# Tuning a minibinder against an FHA domain-containing protein

The target, an FHA domain-containing protein from Chloroflexota, possibly one domain of it: MTSEPRQRQTSLLGKPAAEIPEPNLHPSLTNPHLEPAPRYLLLQFGGPGKTVTTLSFEVKEKTLVGRSDVVANFMPDLDLTPFGGQIAGVSRKHANIIKREDGLYIEDLGSTNGSSLNQTPIEPDQLYPLRDGDEIELGRLKIVMRFVNDPR

The starting design, an 82-residue minibinder: MTEEEAIREIIERFNGAVFRPFDILRRAASLYHSAPARALQGLPDPDIRIEQYNPDTGWRVFFSRRDLPDGSVQLRISAEQQ

The predicted pose of the binder on its target:
């Protein structure tokens, strides 16, 4: 009755499953997370038919992104309040942009209204790699990111 | 007031002006929806630049800041069309 679909551990017991990438994987597609962190990050606010506001800054090891709260005397590193952050539901401590040796990452800090990366919700307290041209959404505020190495 | 006139006024009044870190909100709040100037106040990096582009008029306005040794901030504003 023992049929061929499932054999009982006769030959592969104990073999490690973590193997090298298979030959069919294109090498350039195996490491999308290795895009180097840029020297400057450019954030674009607004869209077609609207005023486009672009902000650029030198990437630091960690950038706290959120909205200010004057009553609480609170200011994040990147304050989204002037860009409609409060109306869009951005938390005071919404996200971190984190530079590592292998790239740039975003981490939602348990924000009230959450975050998305390219229209996909991200889990809080989890690092997600960022790439040139990515769109993040903090609450309802959409931001397009560009990686720039020359500030000109 | 036309957009060009508003841009000329904000440059005339604020380009090169020096503020304490939180004074930018008070001095720019009543002028031309100065959200870019307020955003500069919260970022300590002197290489930060903000650009606003109005595709309907072709006006492009640039904002930047320079942090001074005494803790004050110098606001720089310029503009071009197209």
């Amino acid at each position: 009755m023992t049929s061929e679909p499932r054999q009982r551990q006769t030959s592969l017991l104990g073999k490690p499953a973590a193997e090298i990438p298979e030959p069919n994987l294109h090498p350039s597609l195996t490491n999308p997370h290795l895009e180097p962190a840029p020297r400057y990050l450019l954030l674009q606010f607004g869209g077609p038919g609207k005023t486009v506001t672009t902000l650029s800054f030198e990437v630091k090891e960690k950038t706290l992104v959120g909205r200010s709260d004057v009553v609480a005397n609170f200011m994040p590193d990147l304050d989204l309040t002037p860009f409609g952050g409060q109306i869009a539901g951005v938390s005071r401590k919404h996200a971190n942009i984190i530079k590592r040796e292998d790239g740039l990452y975003i981490e939602d800090l348990g924000s009230t209204n959450g975050s998305s990366l390219n229209q996909t919700p991200i889990e809080p307290d989890q690092l997600y790699p960022l790439r040139d041209g990515d769109e993040i959404e903090l609450g309802r505020l959409k931001i397009v990111m560009r990686f720039v190495n020359d500030p000109r | 007031m036309t957009e060009e006139e508003a841009i000329r006024e904000i440059i005339e009044r604020f380009n090169g002006a020096v503020f304490r870190p939180f004074d930018i909100l008070r001095r720019a709040a009543s002028l031309y929806h100065s959200a870019p100037a307020r955003a500069l106040q919260g970022l300590p990096d002197p290489d930060i630049r903000i650009e606003q582009y109005n595709p309907d008029t072709g006006w492009r306005v640039f904002f930047s800041r320079r942090d001074l040794p005494d803790g004050s901030v110098q606001l720089r504003i310029s503009a071009e069309q197209q």

The site centers on the target strand from V52 to E58. Around it lie target loop residues, including K50, T51, K60, M75 to D79, P82, F83 and R152. All structures and binding outcomes here are computational estimates, and none has been measured. Each trial alters the current lead, the best design so far, beginning with the starting design.

## Helix 3 and strand 2 of the binder

Trial 1 makes two changes in helix 3, A to E at position 35 and A to Q at position 39. The starting design has no reliable pose on the target, so neither alanine has known contacts. The predicted effect is reduced target engagement. The longer polar side chains leave the pose uncertain, with no contacts to explain the drop.

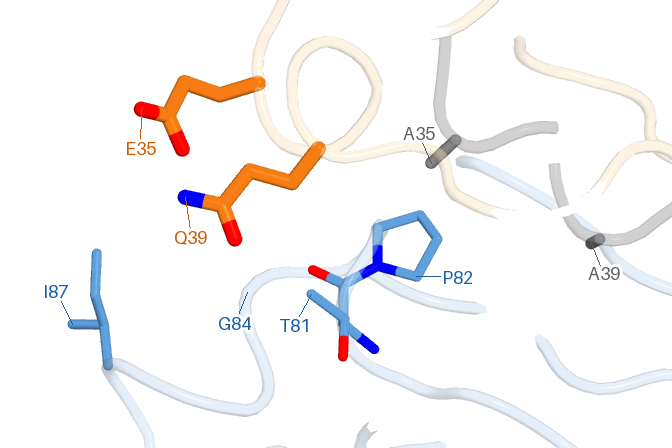
A to E at position 35 and A to Q at position 39 near target T81, P82, G84 and I87, with the old binder laid onto the new pose (old side chains gray, new ones orange, target residues blue). Each close-up shows one of several predicted models, with close polar atoms joined by dashes; only those that persist from model to model count as bonds in the text.

Trial 2 changes A to D at position 35 alone. The variant is predicted to underperform the current lead. It also lacks a dependable pose. Aspartate is a poor helix former compared with alanine, which may matter here.

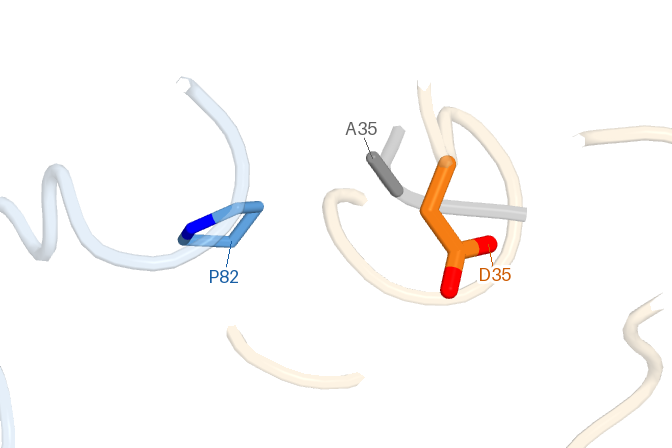
A to D at position 35, with target P82.

Trial 3 moves to strand 2, changing Y to P at position 53 and N to G at position 54, neither with established contacts. The computed verdict is a loss, and the pose remains unresolved. Proline removes a backbone hydrogen-bond donor and glycine adds flexibility, so either could unsettle a strand.

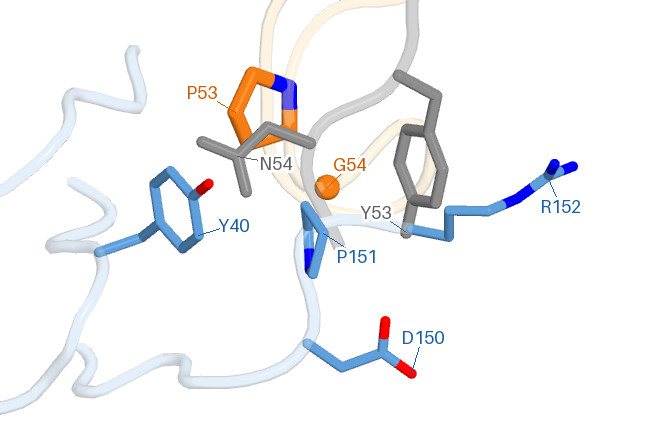
Y to P at position 53 and N to G at position 54 near target Y40, D150, P151 and R152, with the old binder laid onto the new pose.

Trial 4 returns to helix 3 with A to T at position 39, again without known contacts. Predicted binding goes down. No trustworthy pose emerges, so the cause is unclear, and the starting design remains the current lead.

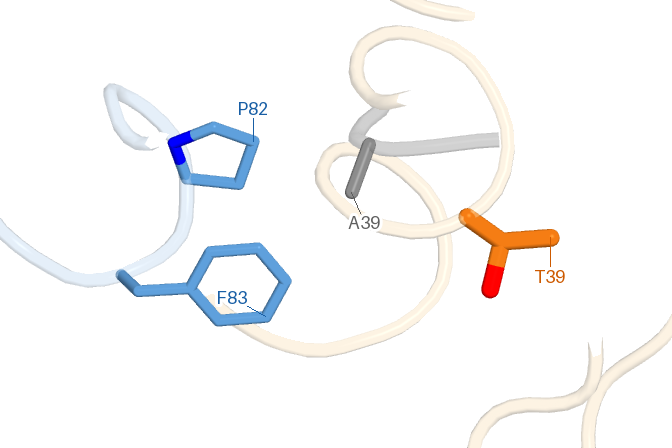
A to T at position 39, with target P82 and F83.

## The loop before strand 2, and the helices

Trial 5 changes P to T at position 44, a loop residue with no defined partner. With this change, binding is expected to rise sharply, and the variant becomes the current lead. The binder now has a credible pose, in which T44 hydrogen-bonds to the backbone of target D77. Proline has no hydrogen-bond donor and restricts the backbone, so threonine probably supplies both an anchor and the freedom to place it.

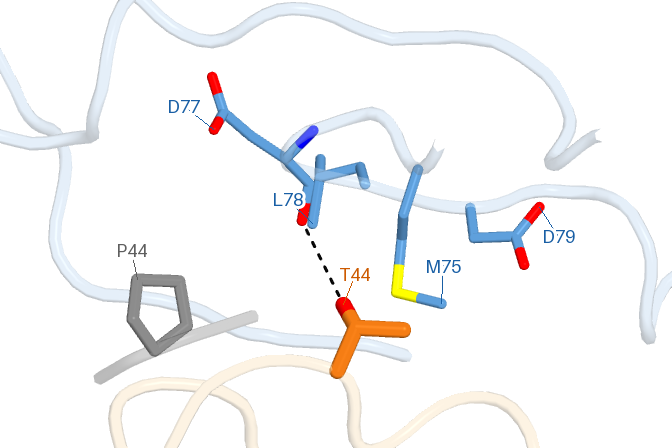
P to T at position 44 near target M75, D77, L78 and D79, with the old binder laid onto the new pose.

Trial 6 combines R to L at position 26, in helix 2, with D to T at position 47, in the loop. Binder R26 rests on target M75 and forms a salt bridge with target D79, while binder D47 forms one with target K60. Modelled engagement improves, and both changes carry forward.

Binder L26 only grazes target V70, whereas T47 packs against target E58 and hydrogen-bonds to its backbone. A neutral side chain may sit more comfortably than aspartate beside that glutamate, though neither change can be credited alone. Giving up two salt bridges need not hurt a prediction.

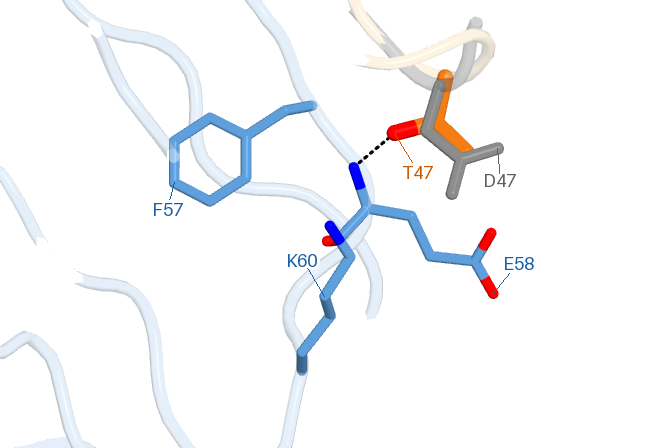
D to T at position 47, with target F57, E58 and K60.

Trial 7 tries A to D at position 35 on the new current lead, where the alanine has no lasting contact with the target. The variant is predicted to underperform by a wide margin. D35 makes no lasting contact either, so contacts do not explain this. Both acidic replacements at this position have been in poorer designs, suggesting that helix 3 or its surroundings favor a small, uncharged residue.

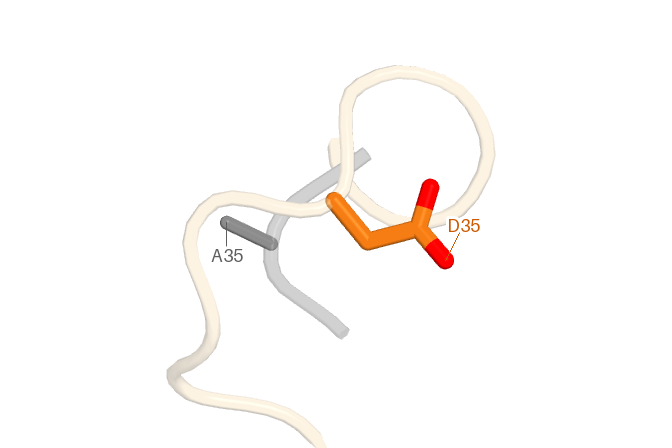
A to D at position 35, with no target residue close enough to draw.

Trial 8 pairs L to E at position 25, in helix 2, with E to D at position 51, in strand 2. Binder L25 has no regular partner on the target, and E51 forms a backbone-to-backbone hydrogen bond with target T54. The computed verdict is neutral, so the current lead stays.

E25 also stays clear of the target, and D51 keeps the backbone bond, which may explain the tolerance. Elsewhere, binder Q41 gains a hydrogen bond to target D79 and binder I50 meets target F83, without a net predicted benefit.

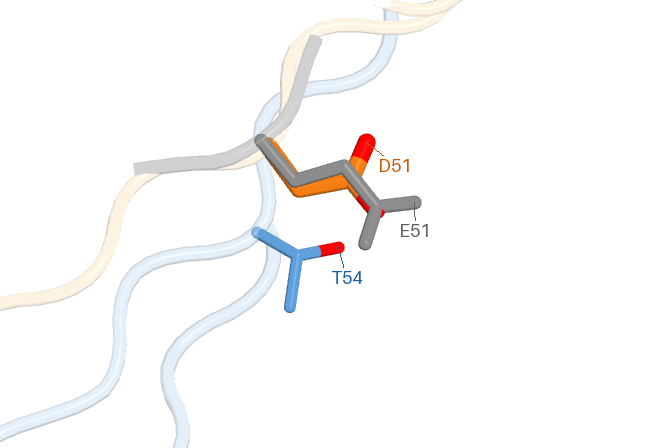
E to D at position 51, with target T54.

Trial 9 changes Q to V at position 41, in helix 3, and D to N at position 56, in the loop after strand 2. Binder Q41 hydrogen-bonds to target S68 and lies against target T81 and P82, while binder D56 just brushes target K50. Predicted binding is flat, and neither change is kept. V41 retains only the P82 contact, and N56 hydrogen-bonds to the backbone of target G49. These shifts may offset each other, or each may matter little.

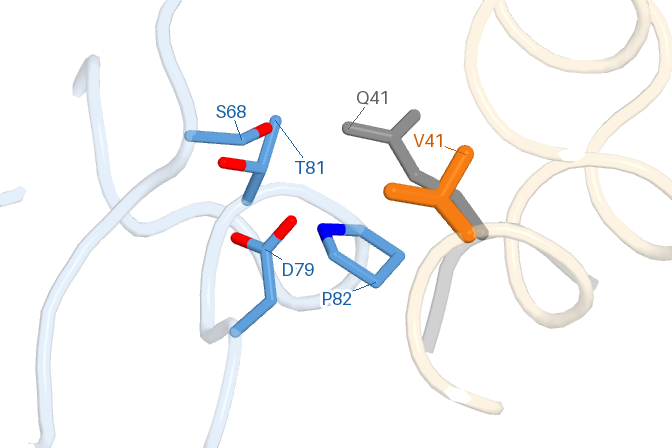
Q to V at position 41, with target S68, D79, T81 and P82.

Trial 10 changes P to N at position 21, a loop residue with no consistent target contact. With asparagine there, binding is expected to go up, and the variant becomes the current lead. N21 has no consistent contact either, but binder I50 now packs against target F83. Removing the proline may let the binder settle differently. The F83 contact also appeared in trial 8 without a gain, so it is at most a partial explanation.

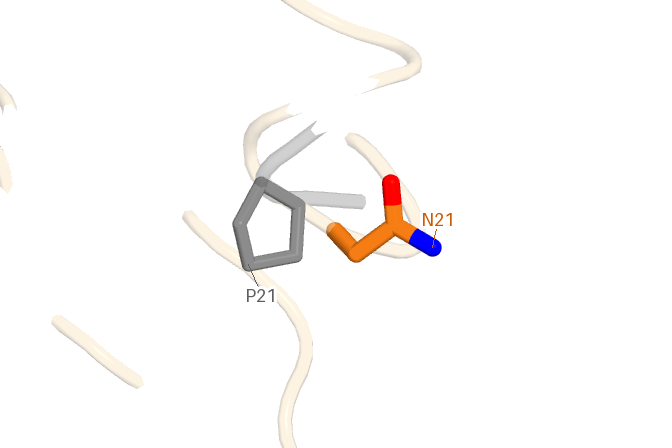
P to N at position 21, with the old binder laid onto the new pose and no target residue close enough to draw.

## Along the target strand and its flanking loops

Trial 11 changes T to R at position 47, where the threonine packs against target E58 and bonds to its backbone. Predicted engagement is greatly reduced. R47 still touches E58, but it loses the hydrogen bond and brings a positive charge close to target K60. Binder T44 also parts from target M75, and binder I50 from target F83. Repulsion and extra bulk probably displace the loop.

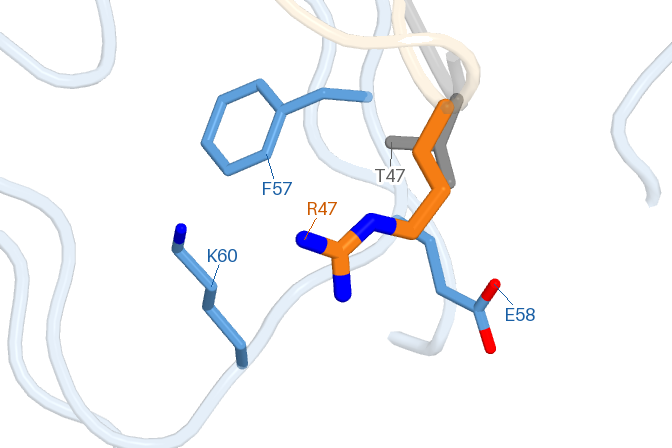
T to R at position 47, with target F57, E58 and K60.

Trial 12 changes D to S at position 45, a loop residue that forms a salt bridge with target K60. The variant is predicted to fall short of the current lead. S45 holds no stable contact, and binder Q52 loses its hydrogen bond to target T53. Together with trial 11, this suggests that K60 favors a negative partner nearby.

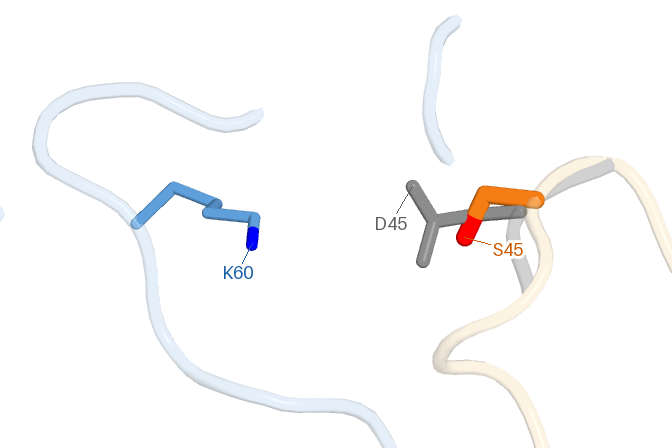
D to S at position 45, with target K60.

Trial 13 changes I to L at position 48 and P to D at position 55, in the loops on either side of strand 2. Binder I48 packs against target L55, and binder P55 against target K50. The computed verdict is a large loss.

L48 shifts to target F57 and L78, while D55 finds no steady partner despite its charge being opposite to that of K50. Binder T47 loses both interactions with target E58, and binder I50 leaves target F83. Either change could be responsible, since leucine branches differently from isoleucine and aspartate lacks proline's rigidity.

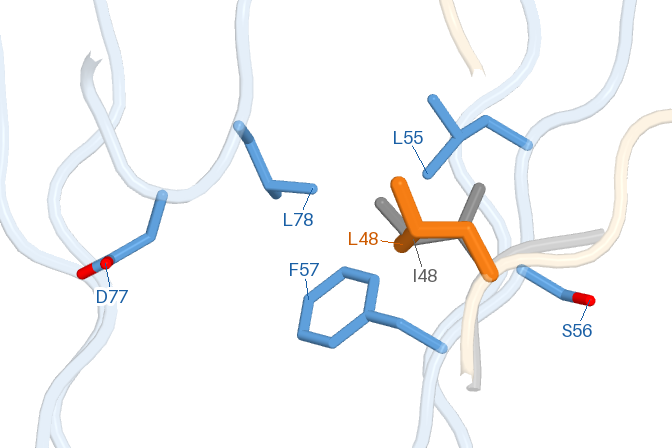
I to L at position 48, with target L55, S56, F57, D77 and L78.

Trial 14 changes R to K at position 49, in strand 2. The arginine pairs its backbone with target S56 and lies against target R152 despite their like charges. Modelled binding stays level, and the current lead stands. K49 keeps the S56 pairing and hydrogen-bonds to the backbone of R152, while binder Q41 slips off target P82. The preserved strand pairing likely matters more than which basic side chain is present.

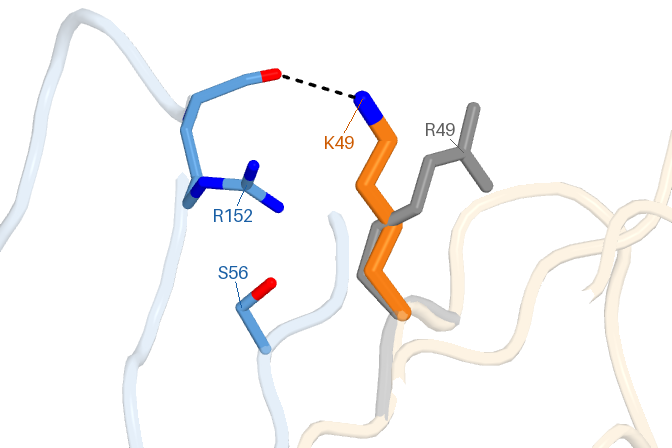
R to K at position 49, with target S56 and R152.

Trial 15 changes I to E at position 24, a helix 2 residue with no persistent target contact. Binding is expected to stay about the same, and the change is not adopted. E24 also stays out of the interface, which probably explains the tolerance, although position 35 shows that such changes are not always harmless.

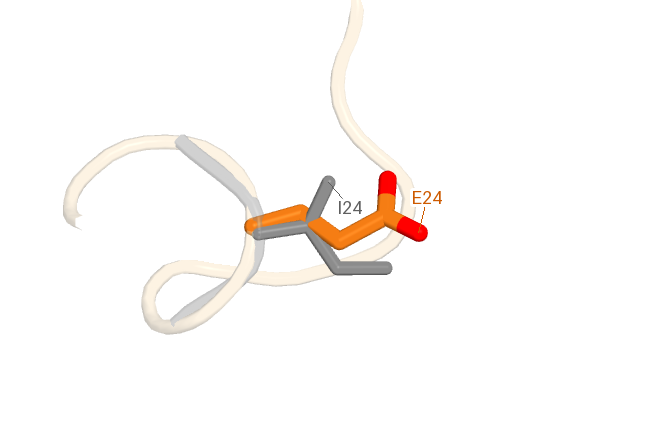
I to E at position 24, with no target residue close enough to draw.

Trial 16 changes I to P at position 50 and P to K at position 55. Binder I50, in strand 2, packs against target L55 and F83, and binder P55 against target K50. Predicted engagement drops steeply, and the pose is no longer reliable. Proline at 50 could distort the strand and remove hydrophobic packing, while lysine at 55 could repel target K50. Their shares cannot be separated.

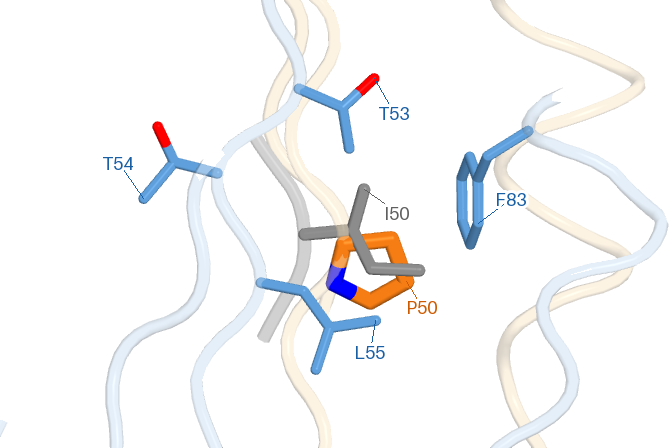
I to P at position 50 near target T53, T54, L55 and F83, with the variant laid onto the earlier design's pose.

Trial 17 changes Y to I at position 53, a strand 2 residue whose backbone hydrogen-bonds to that of target V52. The variant is predicted to underperform the current lead. I53 keeps that bond, but binder I50 loses target F83. The tyrosine may support the strand's position indirectly, as its own contacts do not account for the decline.

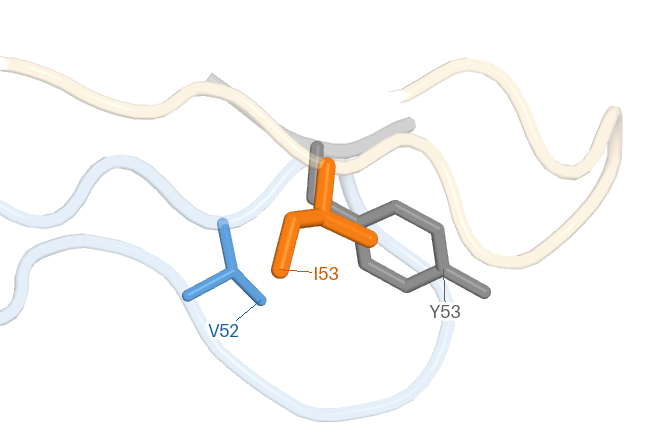
Y to I at position 53, with target V52.

Trial 18 changes T to F at position 44, where the threonine rests on target M75 and hydrogen-bonds to the backbone of target D77. The computed verdict is a heavy loss. F44 spreads over target D77, L78 and D79 but loses the hydrogen bond. Binder I50 also loses target F83, and binder Q52 its bond to target T53. Since proline also fares poorly here, the position probably needs a compact hydrogen-bond donor more than added hydrophobic surface.

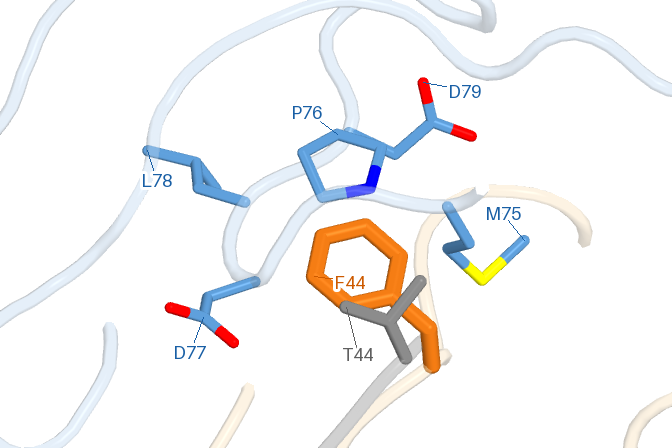
T to F at position 44, with target M75, P76, D77, L78 and D79.

## The assembled interface

The best design is the one from trial 10. It carries P to N at position 21, R to L at position 26, P to T at position 44 and D to T at position 47. It has a confidently modelled interface and is predicted to bind far better than the starting design.

Its sequence: MTEEEAIREIIERFNGAVFRNFDILLRAASLYHSAPARALQGLTDPTIRIEQYNPDTGWRVFFSRRDLPDGSVQLRISAEQQ

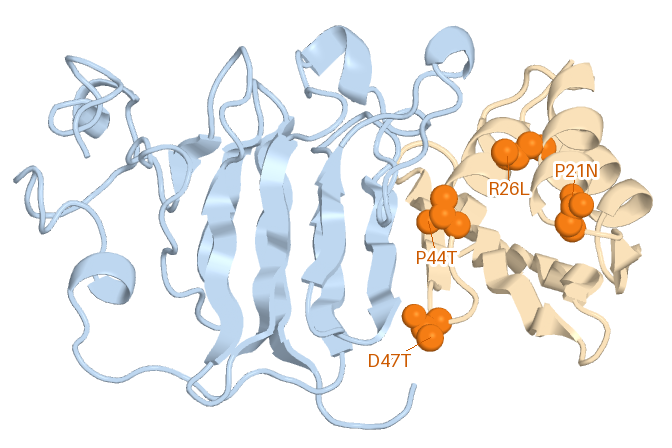
The whole final complex, with the target pale blue, the binder pale orange and side chains that differ from the start as orange spheres.

The predictions favor a binder that lays a strand alongside the target's, with the backbones of binder R49, E51 and Y53 bonded to target S56, T54 and V52. Lysine serves about as well at 49, and aspartate appears tolerated at 51, but tyrosine is preferred to isoleucine at 53. Binder I48 and I50 provide hydrophobic cover for target L55, with I50 also reaching F83. Binder Q52 meets target T51 and T53, P55 rests on target K50, and Q41 on target P82.

In the loop before the strand, the predictions favor a small hydroxyl-bearing residue at 44 for the backbone of target D77, an acid at 45 for target K60, and a compact, neutral hydrogen-bonding residue at 47 for target E58. Away from the interface, they prefer asparagine to proline at 21 and alanine to aspartate at 35. They argue against proline or a large ring at 44, positive charge near target K60 and, less certainly because other changes came with them, prolines within strand 2 or replacements for binder I48 and P55.